# A nanobody against a Lactobacillaceae winged helix-turn-helix protein

The target was a winged helix-turn-helix domain-containing protein from Lactobacillaceae.

Target sequence: MCPFRTYTVDCKINPNSVRINFTIYHNYYNGELTINFDSQTVKVNQNEIHLTPTEYKVLIILAENTSRVLTHRYLLKEVWGTESVEDTSSLRVTIATLRKKIEVNTQNQYIKTHIGVGYQMVQLDS

Starting nanobody, numbered sequentially along the chain: QVQLVESGGGLVQAGGSLRLSCAASGSLSDDDAFGWYRQAPGKQRELVAAIYFDGDTKYADSVKGRFTLSRDNAKNTVYLQMNSLKPEDTAVYYCNVRGSSRYWGQGTQVTVSS

Co-folded model of the target and the binder:
């Protein structure tokens, strides 16, 4: 199952630029989890859920790297811009909140913990 | 390396109570959630209850109001108080760092006689 779906691409050629501008609308599908990146809408089993901006940013980084283990250091840098990994409290709270919100069906464990290393979005069977 | 040890299982009459314990040893992050799971013969393992880093809990519908999770951070131990037990609660109960495939306990048998 592909976690990403790419839709229509808008191409515009600007006479002051050689670059073609692309707008890609896509959805992420993983088990009961759906993310519409254009509207920033997240649904679990068709029910829309509310995420804070920080929760959403962590979620999409994990989703964009589905199956890859992302380290505490990487996530802290990408989401919080910190070079320090001595305090993972903000990441830990965000992961806990995400799990509570997206793992509503207790059979679906989307976020895998790699203790001492980091976190991984797992591709579930539908 | 983390090791999880469950205890507190046993045989109990319907309507009775048991308290399960899960003691964690080794290097364990405080940001991980713990889950209690159960597996009856011939069935898939199912989540019973979870306790999160911030102390919030979640319960399966079948146990809401009867089971209560708590956590003792000083002892690095999670407890499952099981009240008003029913024969359908009979299973092997496991604790696990939620979302980890590596850190399961050995399991403790709970048997509820009618």
């Amino acid at each position: 199952m592909c976690p990403f779906r790419t839709y229509t691409v808008d191409c515009k050629i600007n006479p002051n630029s050689v670059r073609i501008n692309f707008t890609i609308y896509h959805n992420y599908y993983n088990g009961e989890l759906t993310i519409n990146f254009d509207s920033q809408t997240v649904k679990v089993n068709q029910n829309e859920i509310h995420l804070t901006p920080t929760e959403y940013k962590v979620l999409i980084i994990l989703a964009e790297n589905t199956s890859r283990v992302l380290t505490h250091r990487y996530l802290l840098k990408e989401v919080w811009g910190t070079e320090s990994v001595e305090d993972t409290s903000s990441l830990r709270v965000t992961i806990a909140t995400l799990r509570k919100k997206i793992e509503v069906n207790t059979q679906n464990q989307y976020i895998k913990t790699h203790i001492g290393v980091g976190y991984q979005m797992v591709q579930l069977d539908s | 390396q983390v090791q999880l040890v469950e205890s507190g299982g046993g045989l109990v009459q319907a309507g009775g109570s048991l308290r399960l314990s899960c003691a964690a040893s080794g290097s364990l992050s405080d940001d991980d959630a713990f889950g209690w799971y159960r597996q009856a013969p011939g069935k898939q393992r199912e989540l019973v209850a979870a306790i999160y880093f911030d102390g919030d809990t979640k319960y399966a519908d079948s146990v809401k109001g009867r089971f209560t999770l708590s956590r003792d951070n000083a002892k690095n131990t999670v407890y499952l108080q099981m009240n008003s037990l029913k024969p359908e609660d009979t299973a092997v109960y496991y604790c696990n760092v939620r979302g980890s495939s590596r850190y399961w306990g050995q399991g403790t048998q709970v048997t509820v006689s009618s």

All structures and effects described here are model predictions, and none has been tested in an experiment.

## Step 1: Ala33Gly/Ser101Gly

Binder Ala33, in CDR1, had no stable contact, while Ser101, in CDR3, hydrogen-bonded to target Lys112. Changing both to glycine was predicted to decrease affinity, and the starting design remained the reference. The variant could not be placed reliably on the target. Added flexibility or the loss of the serine hydroxyl may have mattered, but the two mutations could not be separated.

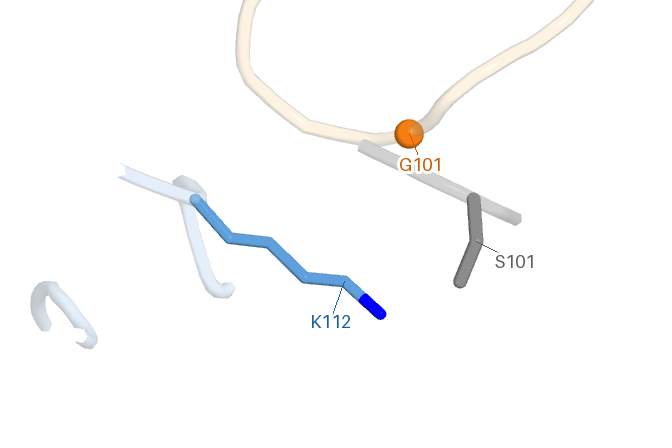
Ser101Gly near target Lys112, with the old side chain gray, the new one orange and target residues blue. Each close-up shows one of several predicted models, with close polar atoms joined by dashes; a bond that most other predictions lack is treated as absent in the text.

## Step 2: Ala33Met/Arg102Asn

Neither Ala33 nor CDR3 Arg102 engaged the target consistently. The double mutant was predicted to bind better and became the reference.

Asn102 packed against target Gln109, while Met33 made no lasting contact. The pose also shifted. Framework Tyr37 moved its hydrogen bond from target Gln109 to the Val104 backbone, Leu47 left target Thr106, and Ser29 reached target Ile115. Asp31 traded packing on target Arg92 for Thr113. The gain may have come from this reseating as much as from either side chain.

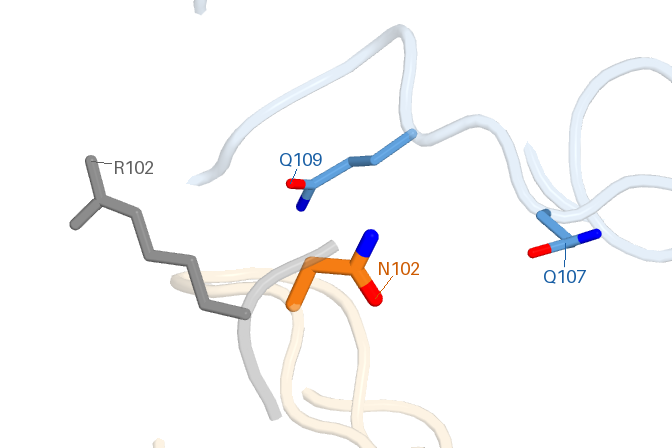
Arg102Asn beside target Gln107 and Gln109, with the old binder laid onto the new pose.

## Step 3: Gly99His/Asn102His

The backbone of CDR3 Gly99 hydrogen-bonded to target Gln109 and to the main chain of Thr113, and Asn102 rested on Gln109. With histidine at both positions, predicted affinity decreased sharply and no convincing pose emerged. Main-chain pairing requires a close approach, which bulky rings could have obstructed.

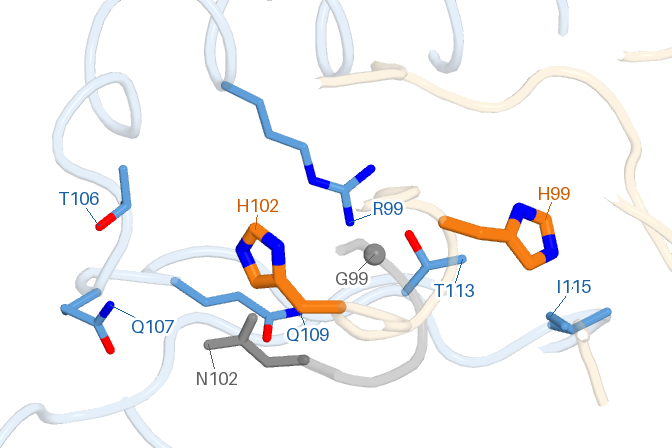
Gly99His/Asn102His near target Gln107, Gln109 and Thr113.

## Step 4: Asp54Trp/Arg98Leu

CDR2 Asp54 formed a salt bridge with target Lys100. CDR3 Arg98 hydrogen-bonded to the backbone of target Glu103, Thr106 and Asn108 and packed on Gln109. The pair of mutations was computed to be highly unfavorable, leaving no dependable model of the complex. Neither hydrophobic side chain could reproduce those polar interactions, so either loss might have been responsible.

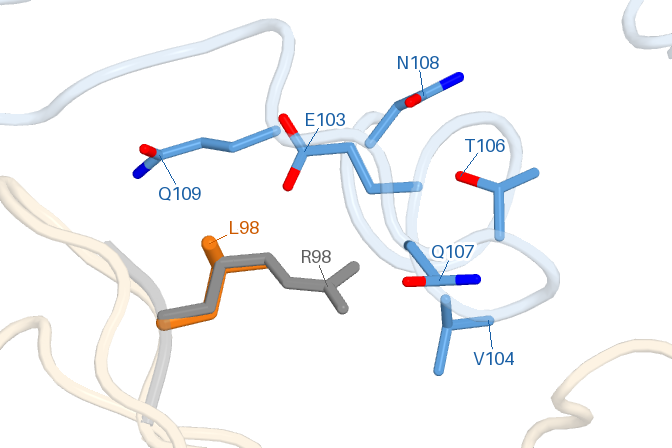
Arg98Leu near target Glu103, Thr106 and Asn108, with the variant laid onto the earlier pose.

## Step 5: Lys58Asn

Lys58, in CDR2, lay against target Val104. Asparagine here was expected to enhance affinity and was carried forward. It only grazed Val104, and binder Asp31 lost its packing on target Thr113, so the contacts did not explain the gain. Removing a positive charge near target Lys100 may have helped.

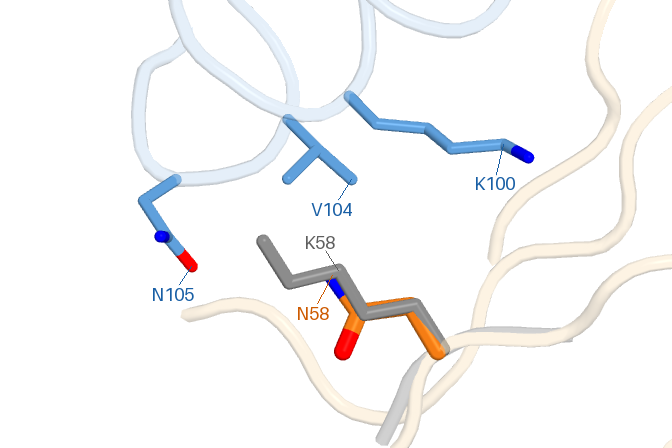
Lys58Asn near target Lys100, Val104 and Asn105.

## Step 6: Gly99Ala

This mutation added just a methyl group to the glycine whose backbone bonded to target Gln109 and Thr113. It was predicted to be strongly deleterious, and the binding mode became uncertain. Probably there was no room for a side chain, or the loop needed backbone angles that only glycine adopts easily.

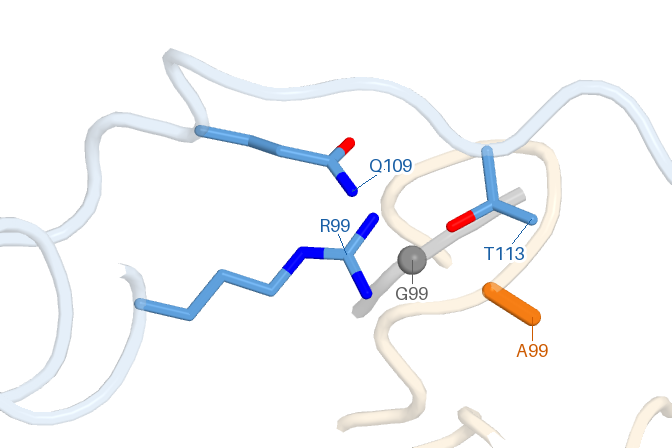
Gly99Ala among target Arg99, Gln109 and Thr113.

## Step 7: Ser29Gly/Gly99Pro

CDR1 Ser29 packed on target Ile115, and Gly99 made its backbone bonds to target Gln109 and Thr113. The variant was predicted to bind far worse and had no well-defined pose. Proline restricts the backbone and lacks an amide hydrogen, which could alone account for the result. The effect of Ser29Gly stayed unknown.

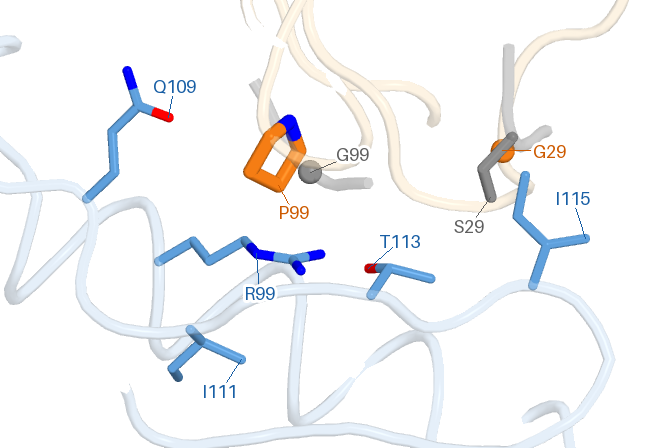
Ser29Gly/Gly99Pro near target Gln109, Thr113 and Ile115.

## Step 8: Leu28Trp/Asp30Tyr

In the reference, neither of these CDR1 residues touched the target consistently. Introducing the two aromatics was expected to reduce affinity, and they were not kept. Tyr30 packed on target Arg92, whereas Trp28 found no partner. The new contact did not explain the decline, though losing an acid near that arginine might have contributed.

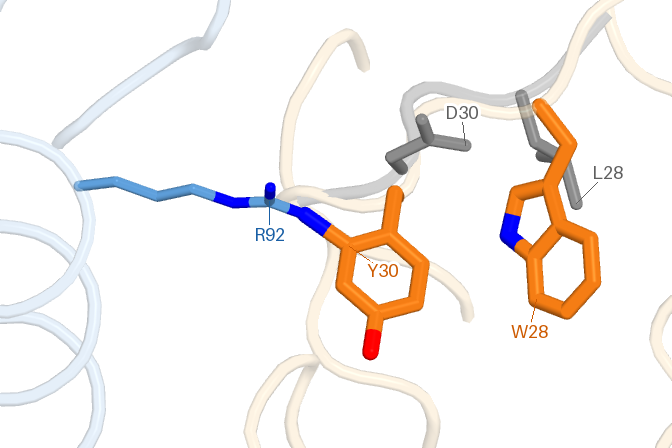
Leu28Trp/Asp30Tyr with target Arg92.

## Step 9: Gly99Ser

Serine placed a small polar side chain where the binder's main chain met target Gln109 and Thr113. Predicted affinity decreased steeply, and the complex could not be modelled with confidence. A hydroxyl served no better than alanine's methyl, suggesting that the obstacle was having any side chain at all.

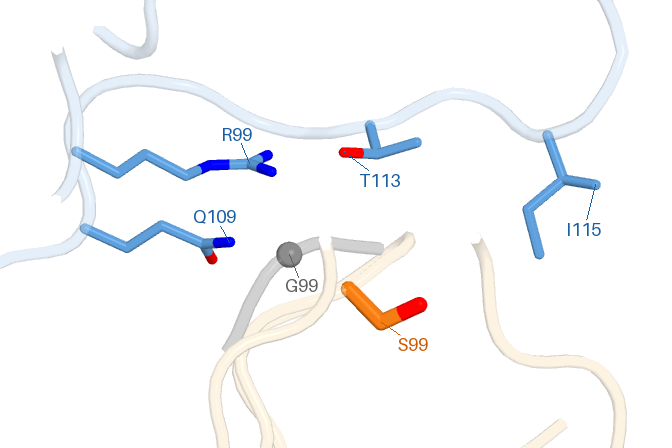
Gly99Ser near target Arg99, Gln109 and Thr113.

## Step 10: Tyr52Arg

The ring of CDR2 Tyr52 packed against target Lys100. Arginine in its place was computed to be very unfavorable and gave no reliable pose. It likely removed a flat packing surface while bringing positive charge to a helix that already carried target Arg99 and Lys100.

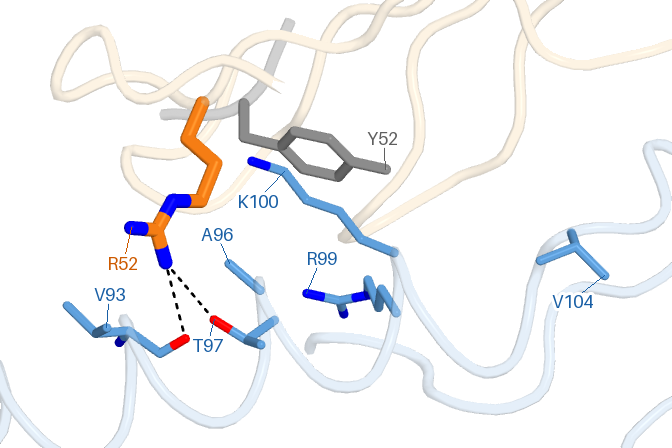
Tyr52Arg facing target Ala96, Arg99, Lys100 and Val104.

## Step 11: Ser101Arg

Ser101 now bonded to target Gln109 through its backbone. The arginine variant was predicted to bind worse and was set aside. Arg101 hardly reached Gln109, so the long side chain may have disturbed the turn that presented the main chain.

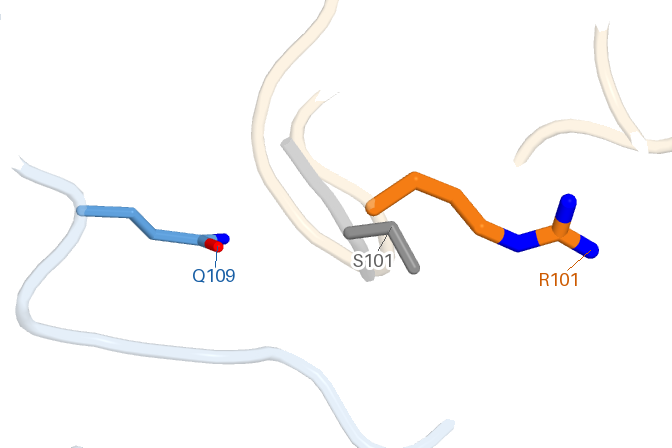
Ser101Arg beside target Gln109.

## Step 12: Arg98Ile

Arg98 bonded to the backbone of target Glu103, Thr106 and Asn108, and here it also packed on Gln107. Isoleucine was expected to reduce affinity greatly, and no trustworthy pose remained. This single mutation pointed to the importance of the arginine, since a short, branched hydrocarbon cannot donate hydrogen bonds to the loop's carbonyls.

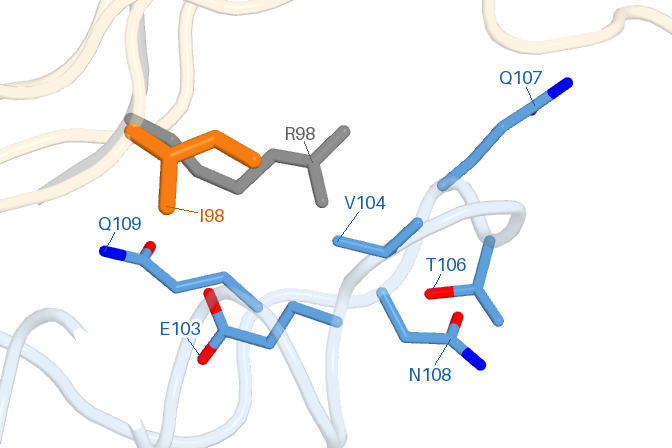
Arg98Ile at the target segment bearing Glu103, Thr106 and Asn108.

## Step 13: Asn102Thr

Asn102 hydrogen-bonded to the backbone of target Gln107 and packed on Gln109. Threonine was predicted to be severely deleterious, leaving the binder's placement unresolved. Although also polar, it is shorter and branches near the backbone, so it probably could not match the reach and geometry of the amide.

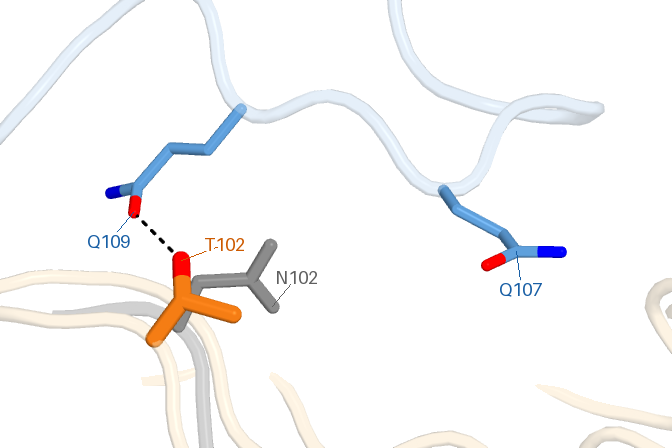
Asn102Thr next to target Gln107 and Gln109.

## Step 14: Asp31Lys/Gly99Tyr

CDR1 Asp31 formed a salt bridge with target Arg92, while Gly99 held target Gln109 and Thr113 through its backbone. Together the mutations caused a large decrease in predicted affinity, with no credible pose. Lysine could have repelled Arg92, but tyrosine at a position that had not tolerated alanine was probably sufficient explanation.

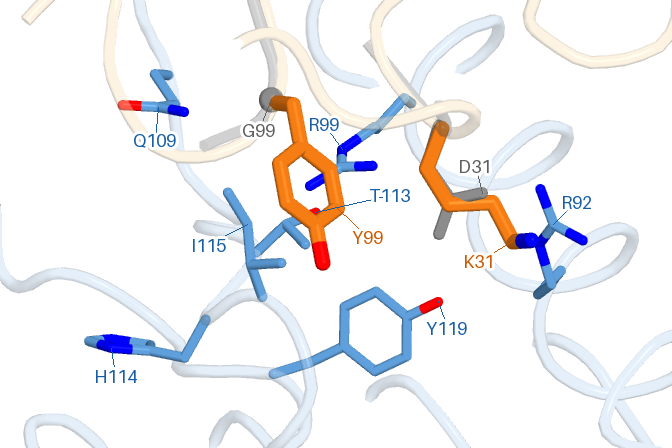
Asp31Lys/Gly99Tyr near target Arg92, Gln109 and Thr113, with the variant laid onto the earlier pose.

## Step 15: Tyr52Phe

This mutation removed only the hydroxyl from the ring lying on target Lys100. Predicted affinity increased, and the variant became the reference. Phe52 kept Lys100 and added target Val104, which binder Met33 now touched as well. A wholly nonpolar ring seemed to fit better between the valine and the aliphatic stem of the lysine.

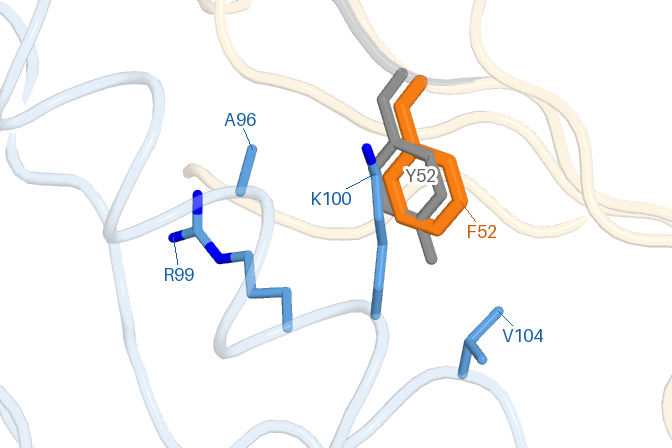
Tyr52Phe against target Ala96, Arg99, Lys100 and Val104.

## Step 16: Arg98His

Besides its backbone bonds to target Glu103, Thr106 and Asn108, Arg98 packed on Glu103 and Gln109. The histidine variant was predicted to bind much worse.

His98 bonded to Glu103 and stayed on Gln109, but lost the wider network. Although Ser100 gained target Thr113, other binder residues let go: Met33 of Val104, Phe53 of Val93, and Ser101 of Gln109. Imidazole was probably too short to replace the guanidinium group.

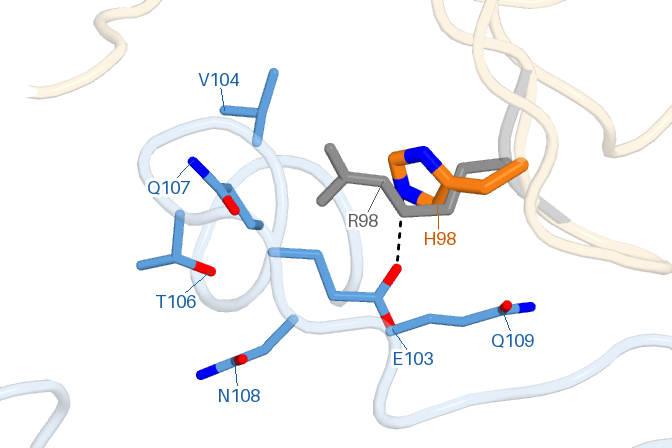
Arg98His near target Glu103, Thr106, Asn108 and Gln109.

## Step 17: Phe52Glu

Phe52 packed on target Lys100 and Val104. Glutamate was computed to be strongly unfavorable. It touched Lys100 without forming a salt bridge and lost Val104. Neighboring binder Phe53 also came away from target Arg92, Val93 and Ala96, while Asp31 gained contact with target Thr113. With both charges having fared badly at position 52, the site appeared to need a nonpolar ring, perhaps partly to support Phe53.

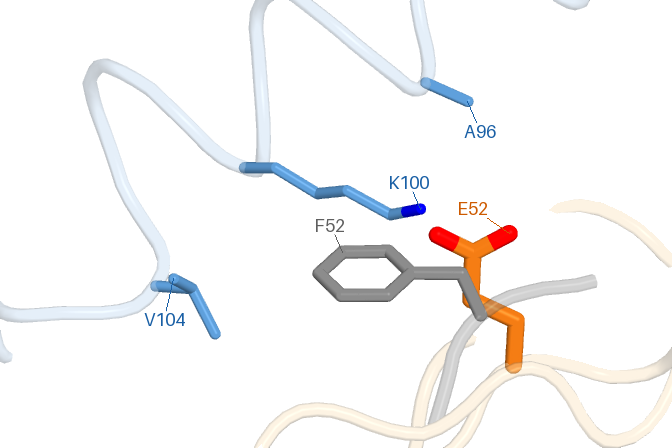
Phe52Glu near target Ala96, Lys100 and Val104.

## Step 18: Asp56Arg/Ser101Gly

CDR2 Asp56 packed on target Lys100 and formed a salt bridge with it, and the Ser101 backbone bonded to target Gln109. The combination was predicted to be beneficial and became the reference.

Arg56 gave up the salt bridge and hydrogen-bonded to target Thr97, while Gly101 preserved the backbone bond. Binder Asp30 gained a backbone bond to target Arg92, Phe52 reached target Arg99, and Asn58 settled on Lys100, though Met33 left Val104. Broader contact along the helix may have outweighed the lost ion pair. Neither mutation was tested alone, and Ser101Gly had been part of the unfavorable pair in step 1, so credit could not be assigned.

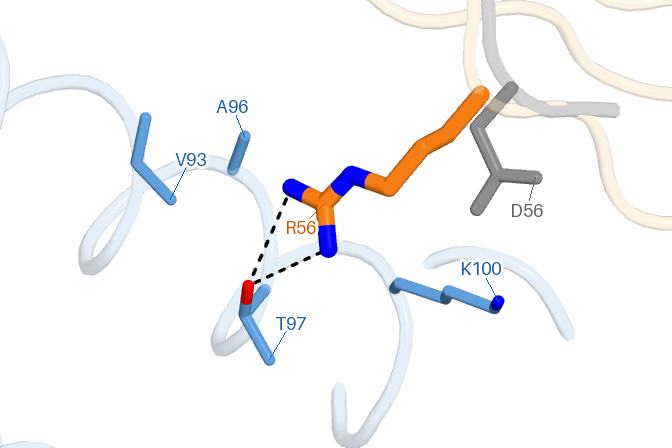
Asp56Arg near target Thr97 and Lys100.

## Step 19: Arg98Lys

Arg98 still bonded to the backbone of target Glu103, Thr106 and Asn108 and packed on Gln109. Lysine, which retained the charge, was expected to reduce affinity, and the reference stood.

Lys98 packed on Glu103, Asn108 and Gln109 without those hydrogen bonds. Binder Asp31 switched its salt bridge from target Arg92 to Arg99 and bonded to Thr113. Phe52 lost target Arg99 and Val104, while Met33 regained Val104. Length and charge seemed to recover only part of arginine's role, since a single amine cannot span the same acceptors.

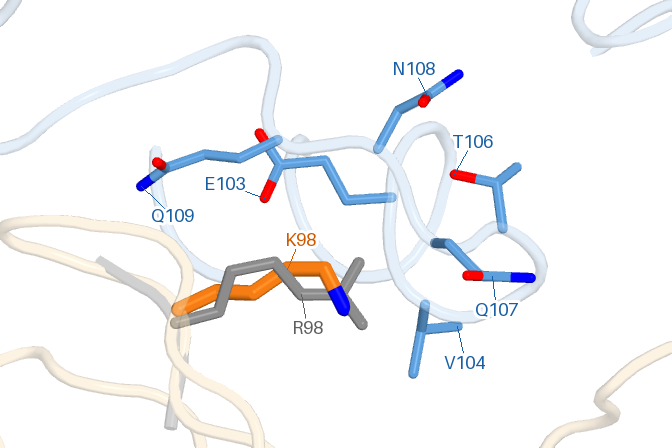
Arg98Lys beside target Glu103, Thr106, Asn108 and Gln109.

## What the predictions favor

The best design came from step 18 and carried Ala33Met/Tyr52Phe/Asp56Arg/Lys58Asn/Ser101Gly/Arg102Asn. It was predicted to bind far better than the starting nanobody, with a confidently modelled interface.

Final sequence: QVQLVESGGGLVQAGGSLRLSCAASGSLSDDDMFGWYRQAPGKQRELVAAIFFDGRTNYADSVKGRFTLSRDNAKNTVYLQMNSLKPEDTAVYYCNVRGSGNYWGQGTQVTVSS

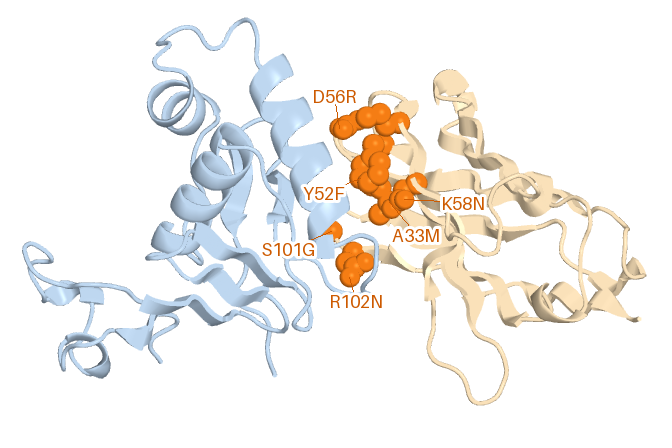
The final complex, with the target pale blue, the binder pale orange and side chains that differ from the start as orange spheres.

In CDR3, the predictions favored precise hydrogen bonding, largely to the target's main chain. Binder position 98 needed arginine to bridge target Glu103, Thr106 and Asn108. Position 99 needed glycine for the close approach to Gln109 and Thr113. Asparagine at 102 suited target Gln107 and Gln109, and position 101, which bonded through its backbone, accommodated serine or glycine.

Against the target helix, the models favored nonpolar aromatic packing. Binder Phe52 covered target Ala96, Arg99, Lys100 and Val104, with Phe53 alongside on Arg92, Val93 and Ala96. Polar residues lined the edge: binder Asp31 met Arg92 and Tyr119, Arg56 met Thr97, and Asn58 met Lys100. Of these three, only Asn58 was tested by a single mutation.

The predictions argued against any side chain at binder position 99, any of the tested substitutes for Arg98, either charge at 52, arginine at 101, threonine at 102, and paired aromatics at 28 and 30.